Client: How does a small helical binder grip a site made mostly of loops, where aromatic rings and prolines lie among charged side chains? My target is an ADP-ribose pyrophosphatase from Flavobacteriaceae.

The target sequence: MSISQSISVTTDAVLFTLRKSEIYVLLIQRKNSPFKNHWALPGGFVEDNERVKTACQRELKEETGLSIPISTFVFIDYFDNPKRDPRGRTLSFVFGVILEKPLRVKGSDDANKAEWINLKKISNLAFDHFEIIQKAKHKLLDHKI

The starting 63-residue minibinder: MSIEEARRYAAEQMRRRFERQRPYWQKLLGLSDEQFDEMVETDAKDAEDQAAIAMRRLARRLQ

The predicted pose of the binder on its target:
């Protein structure tokens, strides 16, 4: 008997901005378990019949109020550690954006808060989101690609 | 399943899912045993509340 395994596709958005020579990243505070009250990247599950980039844009708007053109999203990487999500097996496809200034954001009913947080002061991150942020910073902000 | 049974099940599932991978989470998030236990219990209590809300919404739809 073969055993099938369901794998969910998720997506996360890493938005960076610079203010007074310091890097800020857009985070939301999780309202529900798992990782309730931890900070996380905006993101969520990709819906049936939905392209991954479209899901990333949708989740970003729902959780932070930002409408970001899909054409500005840069693919960062996928993240697939089998242990990364306590809900079950997930893969996350991650997109990044650099904004010239911190746009105003507002949390939603599904998130307690949305804030621009100084990269040096990040704590209490959910899932593997610290690793994701570091990879995106290296790709987008360090003087490499 | 009663609302109370649904609450207990949801809390136990949340605890089990985190506990199964305790070393991974403690290393990744830099948590002591006490900090990890506190995180898990916060999530377990929230899972109970979400289960109760879902059960009450289902009961309303079946009226």
């Amino acid at each position: 008997m073969s055993i099938s395994q369901s794998i969910s596709v998720t997506t996360d958005a890493v938005l960076f901005t610079l203010r007074k020579s310091e890097i800020y990243v857009l985070l939301i505070q999780r309202k529900n378990s798992p990782f309730k009250n931890h900070w996380a990247l905006p993101g969520g599950f990709v819906e049936d019949n939905e392209r991954v980039k479209t899901a990333c844009q949708r989740e970003l708007k729902e959780e932070t109020g930002l409408s970001i053109p899909i054409s500005t999203f840069v693919f960062i990487d996928y993240f697939d550690n089998p242990k990364r999500d306590p809900r079950g097996r997930t893969l996350s496809f991650v997109f990044g954006v650099i904004l010239e200034k911190p746009l105003r954001v507002k949390g939603s009913d599904d998130a307690n808060k949305a804030e621009w947080i100084n990269l040096k002061k990040i704590s209490n991150l959910a899932f593997d989101h610290f690793e994701i942020i570091q990879k995106a910073k290296h790709k987008l902000l360090d003087h490499k690609i | 399943m009663s609302i109370e049974e649904a609450r207990r099940y949801a809390a136990e599932q949340m605890r089990r899912r985190f506990e199964r991978q305790r070393p991974y989470w403690q290393k990744l998030l830099g948590l002591s045993d006490e900090q990890f236990d506190e995180m898990v219990e916060t999530d377990a209590k929230d899972a109970e509340d979400q289960a109760a809300i879902a059960m009450r919404r289902l009961a309303r739809r079946l009226q």

Consultant: It must cover greasy surface while satisfying any polar groups it buries. All the structures and outcomes here are model predictions, untested by experiment. Each mutant is compared with the template, the best design so far.

Client: Take binder Phe18 to Leu with Leu29 to Ala. Phe18 rests on target Pro34, Phe35 and Pro86; Leu29 grazes target Phe35, Leu125 and Phe127. Is this an improvement?

Consultant: No, it's a predicted step backward, with no reliable binding pose. Both replacements remove hydrophobic surface, and either could be responsible.

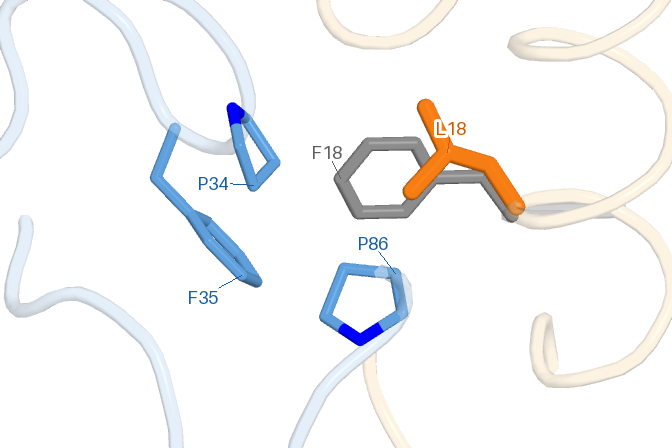
Phe18 to Leu, overlaid on the template's pose near Pro34, Phe35 and Pro86, with the old side chain gray, the new orange and target residues blue. These views use one predicted model apiece and draw its polar contacts as dashes; only those that persist from model to model count as bonds in the text.

Client: Binder Tyr24 lies against target Lys83 and Arg84. Is Tyr24 to Phe neutral?

Consultant: No, it's predicted to be detrimental, and placement becomes uncertain. Only the hydroxyl is lost, so it probably suits these polar surroundings.

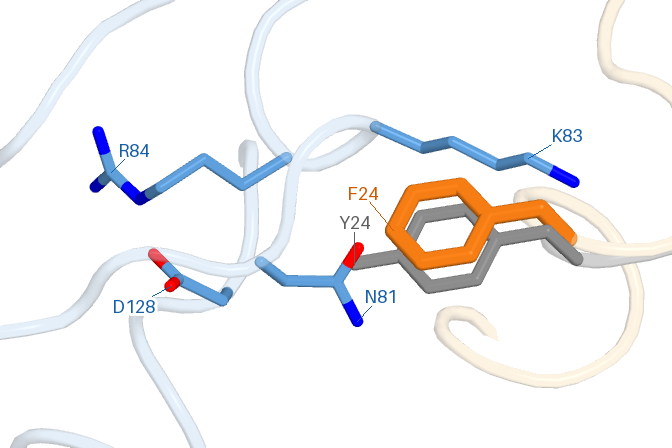
Tyr24 to Phe beside target Asn81, Lys83, Arg84 and Asp128.

Client: Does Gln21 to Arg with Leu29 to Phe gain or lose affinity? Gln21 touches target Lys83, and Leu29 has those same glancing contacts.

Consultant: It loses predicted affinity. Without a dependable pose, I can't assign the loss to either replacement.

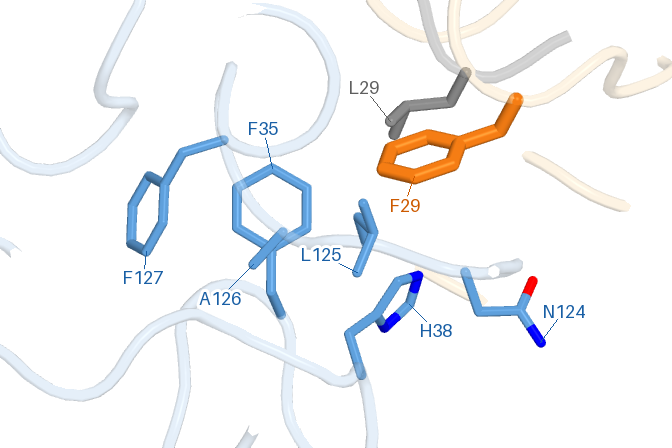
Leu29 to Phe near target Phe35, Leu125, Ala126 and Phe127.

Client: Binder Asp46 contacts target Asn32, hydrogen-bonds to Ser33's backbone and side chain, and forms a salt bridge with Lys36. How does Asp46 to Tyr fare?

Consultant: Worse in the model, with no settled pose. A bulky, neutral ring probably cannot reproduce that compact polar network.

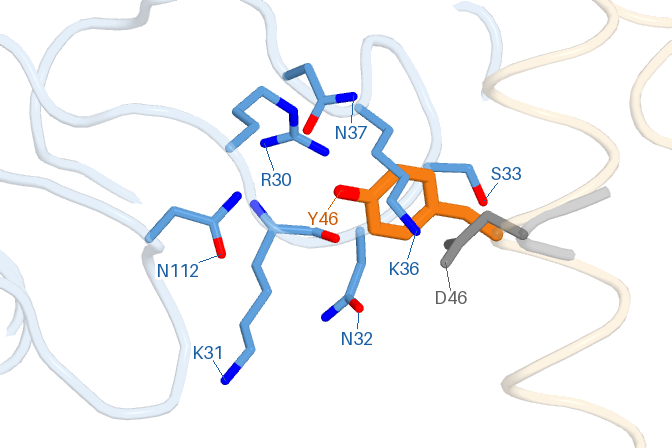
Asp46 to Tyr, overlaid on the template's pose near target Asn32, Ser33 and Lys36.

Client: Binder Met14 just brushes target Ser33 and Pro34. Is Met14 to Phe an improvement?

Consultant: No, a computed step backward, with uncertain docking. Such light contacts don't explain why.

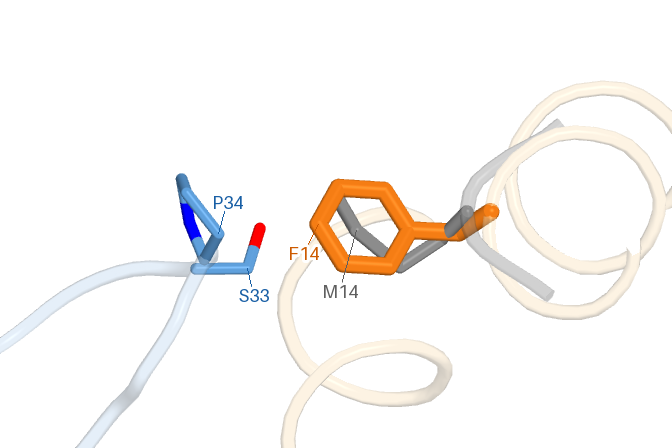
Met14 to Phe beside target Ser33 and Pro34.

Client: Is Trp25 to Met with Leu28 to Asn neutral? Trp25 sits against target Phe35, Arg84, Pro86 and Phe127, and Leu28 against Asp128.

Consultant: No, it's predicted to hurt, and no clear pose emerges. Losing the ring or the leucine's hydrophobic bulk could be the cause.

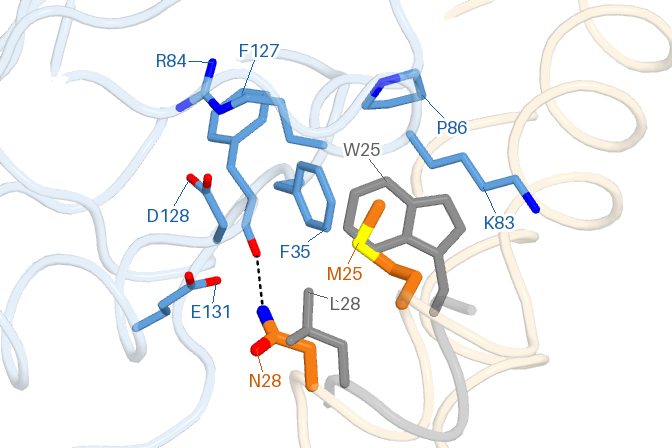
Trp25 to Met and Leu28 to Asn near target Phe35, Arg84, Phe127 and Asp128.

Client: Does Arg20 to Glu with Leu29 to Tyr gain or lose affinity? Arg20 has no lasting target contact, and Leu29 skims target Phe35, Leu125 and Phe127.

Consultant: It gains predicted affinity and becomes the template. Tyr29 leans on target Leu125 and hydrogen-bonds to the backbone of Ala126 and Phe127, while binder Leu28 leaves Asp128. Glu20 makes no steady contact either. The tyrosine hydroxyl, absent from the alanine and phenylalanine tried here, is a plausible reason, though no mutant isolates it.

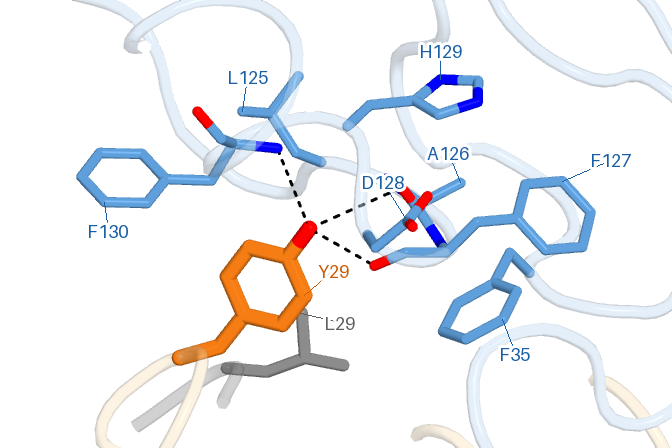
Leu29 to Tyr near target Leu125, Ala126 and Phe127.

Client: In this template, Tyr24 rests on target Lys83. How does Tyr24 to Leu fare?

Consultant: Far worse by prediction, with no trustworthy pose. Since phenylalanine also loses, hydrophobic bulk alone seems insufficient here.

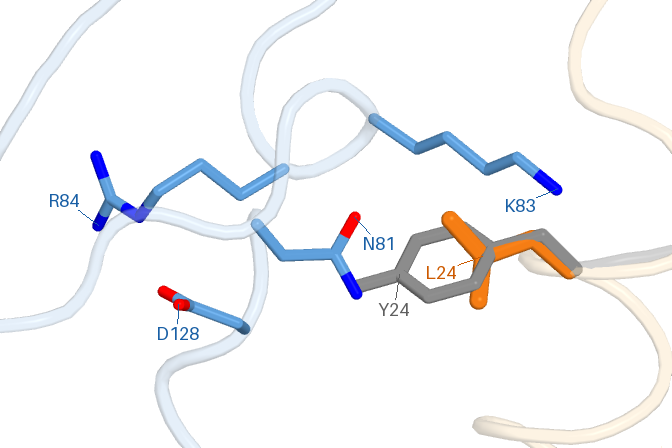
Tyr24 to Leu, overlaid on the template's pose near target Asn81, Lys83 and Arg84.

Client: Is Phe18 to Met with Leu28 to Ile an improvement? Phe18 still covers target Pro34, Phe35 and Pro86, and Leu28 now meets Glu131.

Consultant: No, a large predicted step backward, without convincing docking. Aromatic rings stack well on prolines, which may favor Phe18, but both mutants lacking it carry a second replacement.

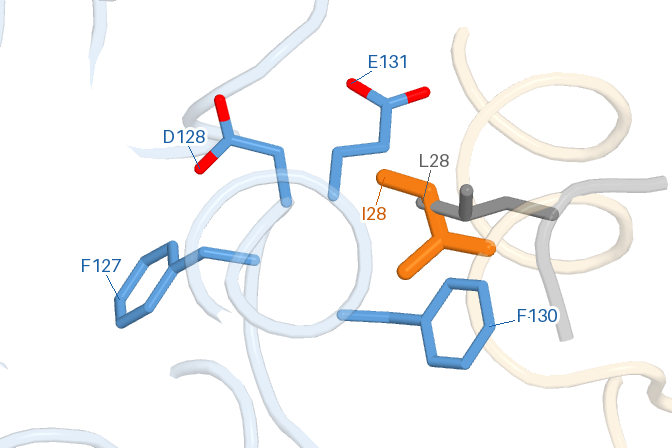
Leu28 to Ile, overlaid on the template's pose near target Phe127, Asp128 and Glu131.

Client: Is Tyr29 to Val with Asp46 to Leu neutral? Tyr29 bonds to the target backbone at Ala126 and Phe127, and Asp46 holds Ser33 and Lys36.

Consultant: No, it's highly detrimental in the model, and the pose is unresolved. Neither new side chain can hydrogen-bond, so two anchors probably go together.

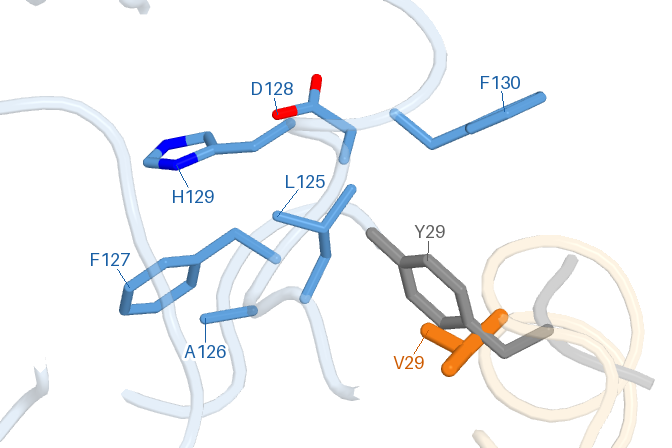
Tyr29 to Val, overlaid on the template's pose near target Leu125, Ala126 and Phe127.

Client: Does Met39 to Lys with Gln50 to Trp gain or lose? Met39 lies on target Phe35 and His38; Gln50 hardly reaches Asn32.

Consultant: It loses much predicted affinity and has no firm placement. A charge against Phe35 may be costly, though the bulky tryptophan could also be responsible.

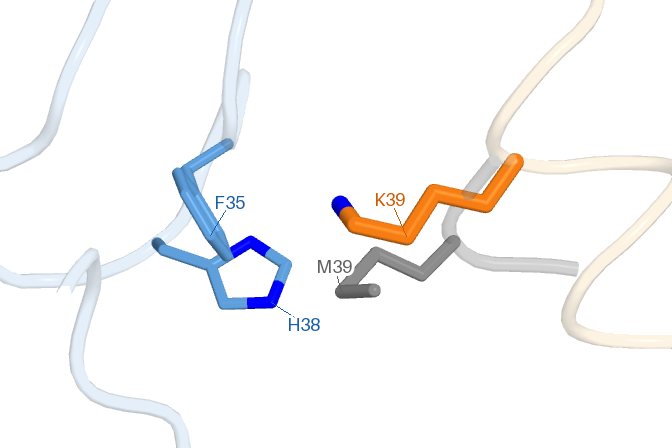
Met39 to Lys beside target Phe35 and His38.

Client: How does Leu28 to Asp fare, given the leucine's contact with target Glu131?

Consultant: Far worse, the model says, with no reliable pose. A carboxylate near target Glu131 and Asp128 would probably be repelled.

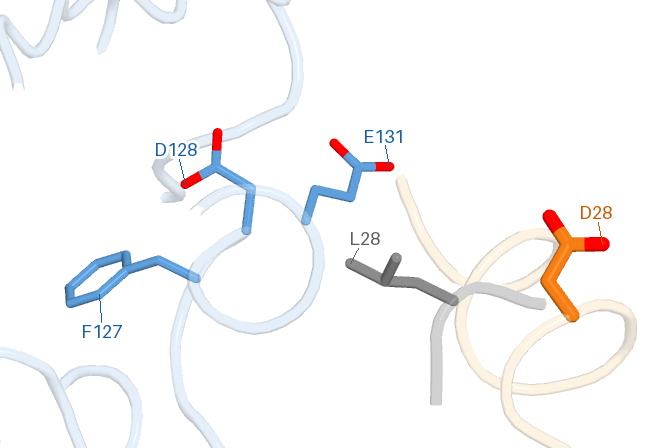
Leu28 to Asp, overlaid on the template's pose near target Phe127, Asp128 and Glu131.

Client: Is Leu28 to Val, at that same contact, an improvement?

Consultant: No, a large computed step backward, again with uncertain docking. Charge therefore can't be the whole story. Leucine's reach and helix preference may matter, since valine and isoleucine branch near the backbone and suit helices less.

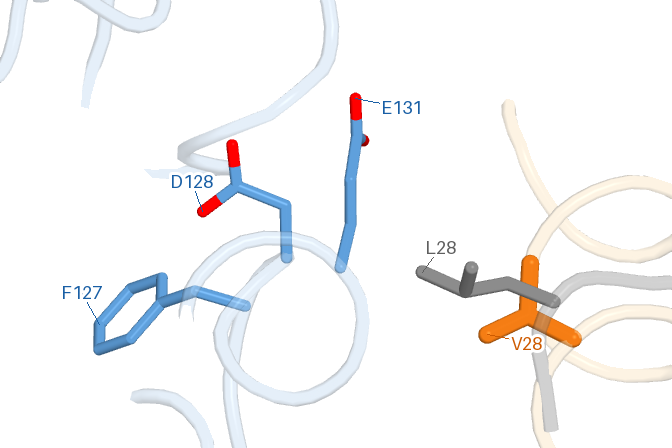
Leu28 to Val near target Phe127, Asp128 and Glu131.

Client: Is Asp46 to Glu with Gln50 to His neutral? Asp46 holds target Ser33 and Lys36, and Gln50 grazes Asn32.

Consultant: No, it's predicted to be very harmful, leaving no clear pose. Glutamate keeps the charge, but its extra carbon may misplace the carboxylate. The histidine could contribute too.

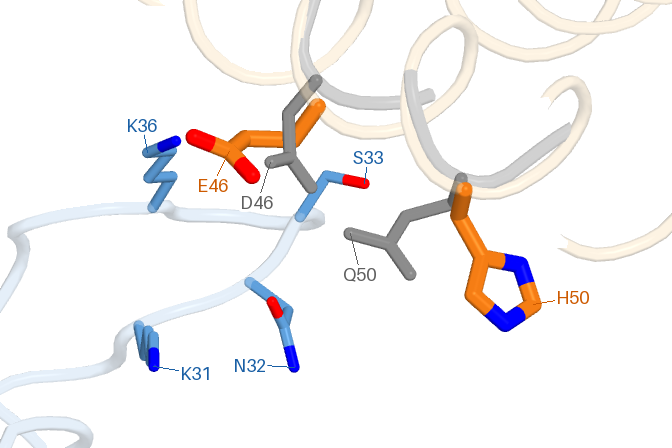
Asp46 to Glu and Gln50 to His, overlaid on the template's pose near target Asn32, Ser33 and Lys36.

Client: Does Arg17 to Ala with Gln21 to Arg gain or lose? Arg17 touches target Pro86 and hydrogen-bonds to Arg87's backbone; Gln21 touches Lys83.

Consultant: It gains predicted affinity and becomes the template. Ala17 keeps the Pro86 contact but loses the hydrogen bond. Arg21 lies along target Lys83 and Pro86, bonding to Lys83's backbone, so it may take over gripping this loop. Arg21 also appears in a losing pair, so its benefit, if any, may depend on the rest of the design.

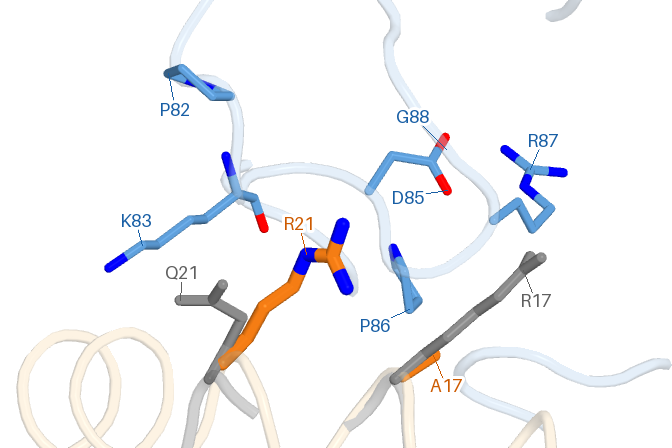
Gln21 to Arg and Arg17 to Ala near target Lys83, Pro86 and Arg87.

Client: How does Asp46 to Asn fare, given the aspartate's bonds to target Ser33 and Lys36?

Consultant: Far worse by prediction, with no dependable placement. Asparagine is nearly the same size but forms no salt bridge, suggesting that charge matters here.

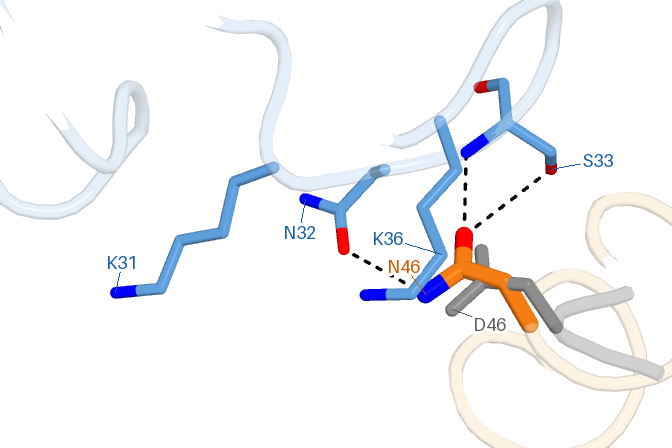
Asp46 to Asn near target Asn32, Ser33 and Lys36.

Client: On this template, is Asp46 to Glu with Gln50 to His an improvement? The old residues face target Asn32, Ser33 and Lys36 as before.

Consultant: No, it's again a large predicted step backward, without a settled pose. Taken with asparagine, this suggests position 46 needs both charge and short reach, though the histidine remains a confounder.

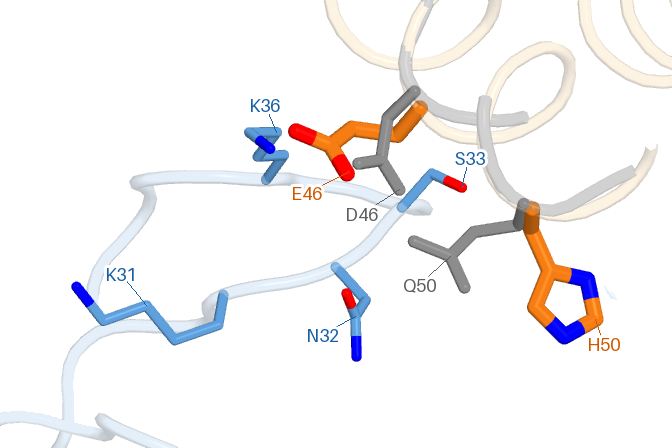
Asp46 to Glu and Gln50 to His, overlaid on the template's pose near target Lys31, Asn32, Ser33 and Lys36.

Client: Binder Trp25 now rests on target Phe35, Arg84 and Phe127. Is Trp25 to Tyr neutral?

Consultant: No, it's predicted to be highly beneficial, and it is carried forward. Tyr25 keeps both phenylalanine contacts and hydrogen-bonds to the backbone of target Lys83 and Arg84, while binder Arg21 gains contact with Asp85. Tyrosine probably preserves the aromatic packing while placing a hydroxyl where the loop can use it.

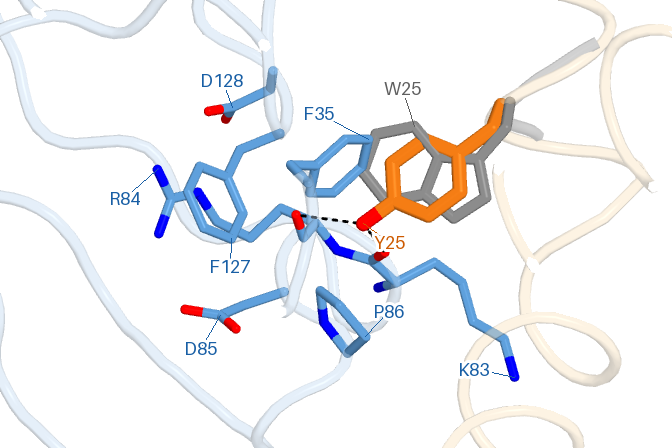
Trp25 to Tyr near target Phe35, Lys83, Arg84 and Phe127.

Client: Which design is best overall?

Consultant: That one, predicted to be far better than the start, with a confidently modelled interface. It carries Arg17 to Ala, Arg20 to Glu, Gln21 to Arg, Trp25 to Tyr and Leu29 to Tyr.

Its sequence: MSIEEARRYAAEQMRRAFEERRPYYQKLYGLSDEQFDEMVETDAKDAEDQAAIAMRRLARRLQ

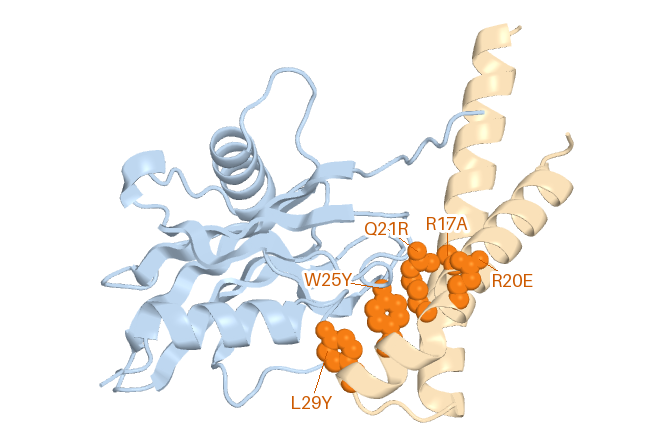
The final complex, with the target pale blue, the binder pale orange and side chains that differ from the start as orange spheres.

Client: So what does this target want from a binder?

Consultant: The predictions favor side chains that pack while hydrogen-bonding to its backbone. On the binder's first helix, Tyr25 and Arg21 grip the target loop from Lys83 to Pro86, and Tyr29 engages the stretch from Leu125 to Phe130. They also favor tyrosine at 24, leucine at 28 and, less certainly, phenylalanine at 18 over target Pro34, Phe35 and Pro86.

On the second helix, they favor a short, negative Asp46 against target Ser33 and Lys36. Binder Met39 covers target Phe35 and His38, and Asp43, never varied, bonds to the backbone of Phe35 and Lys36.

They argue against phenylalanine at 14, removing Tyr24's hydroxyl, acidic or beta-branched residues at 28, and neutralizing or enlarging Asp46.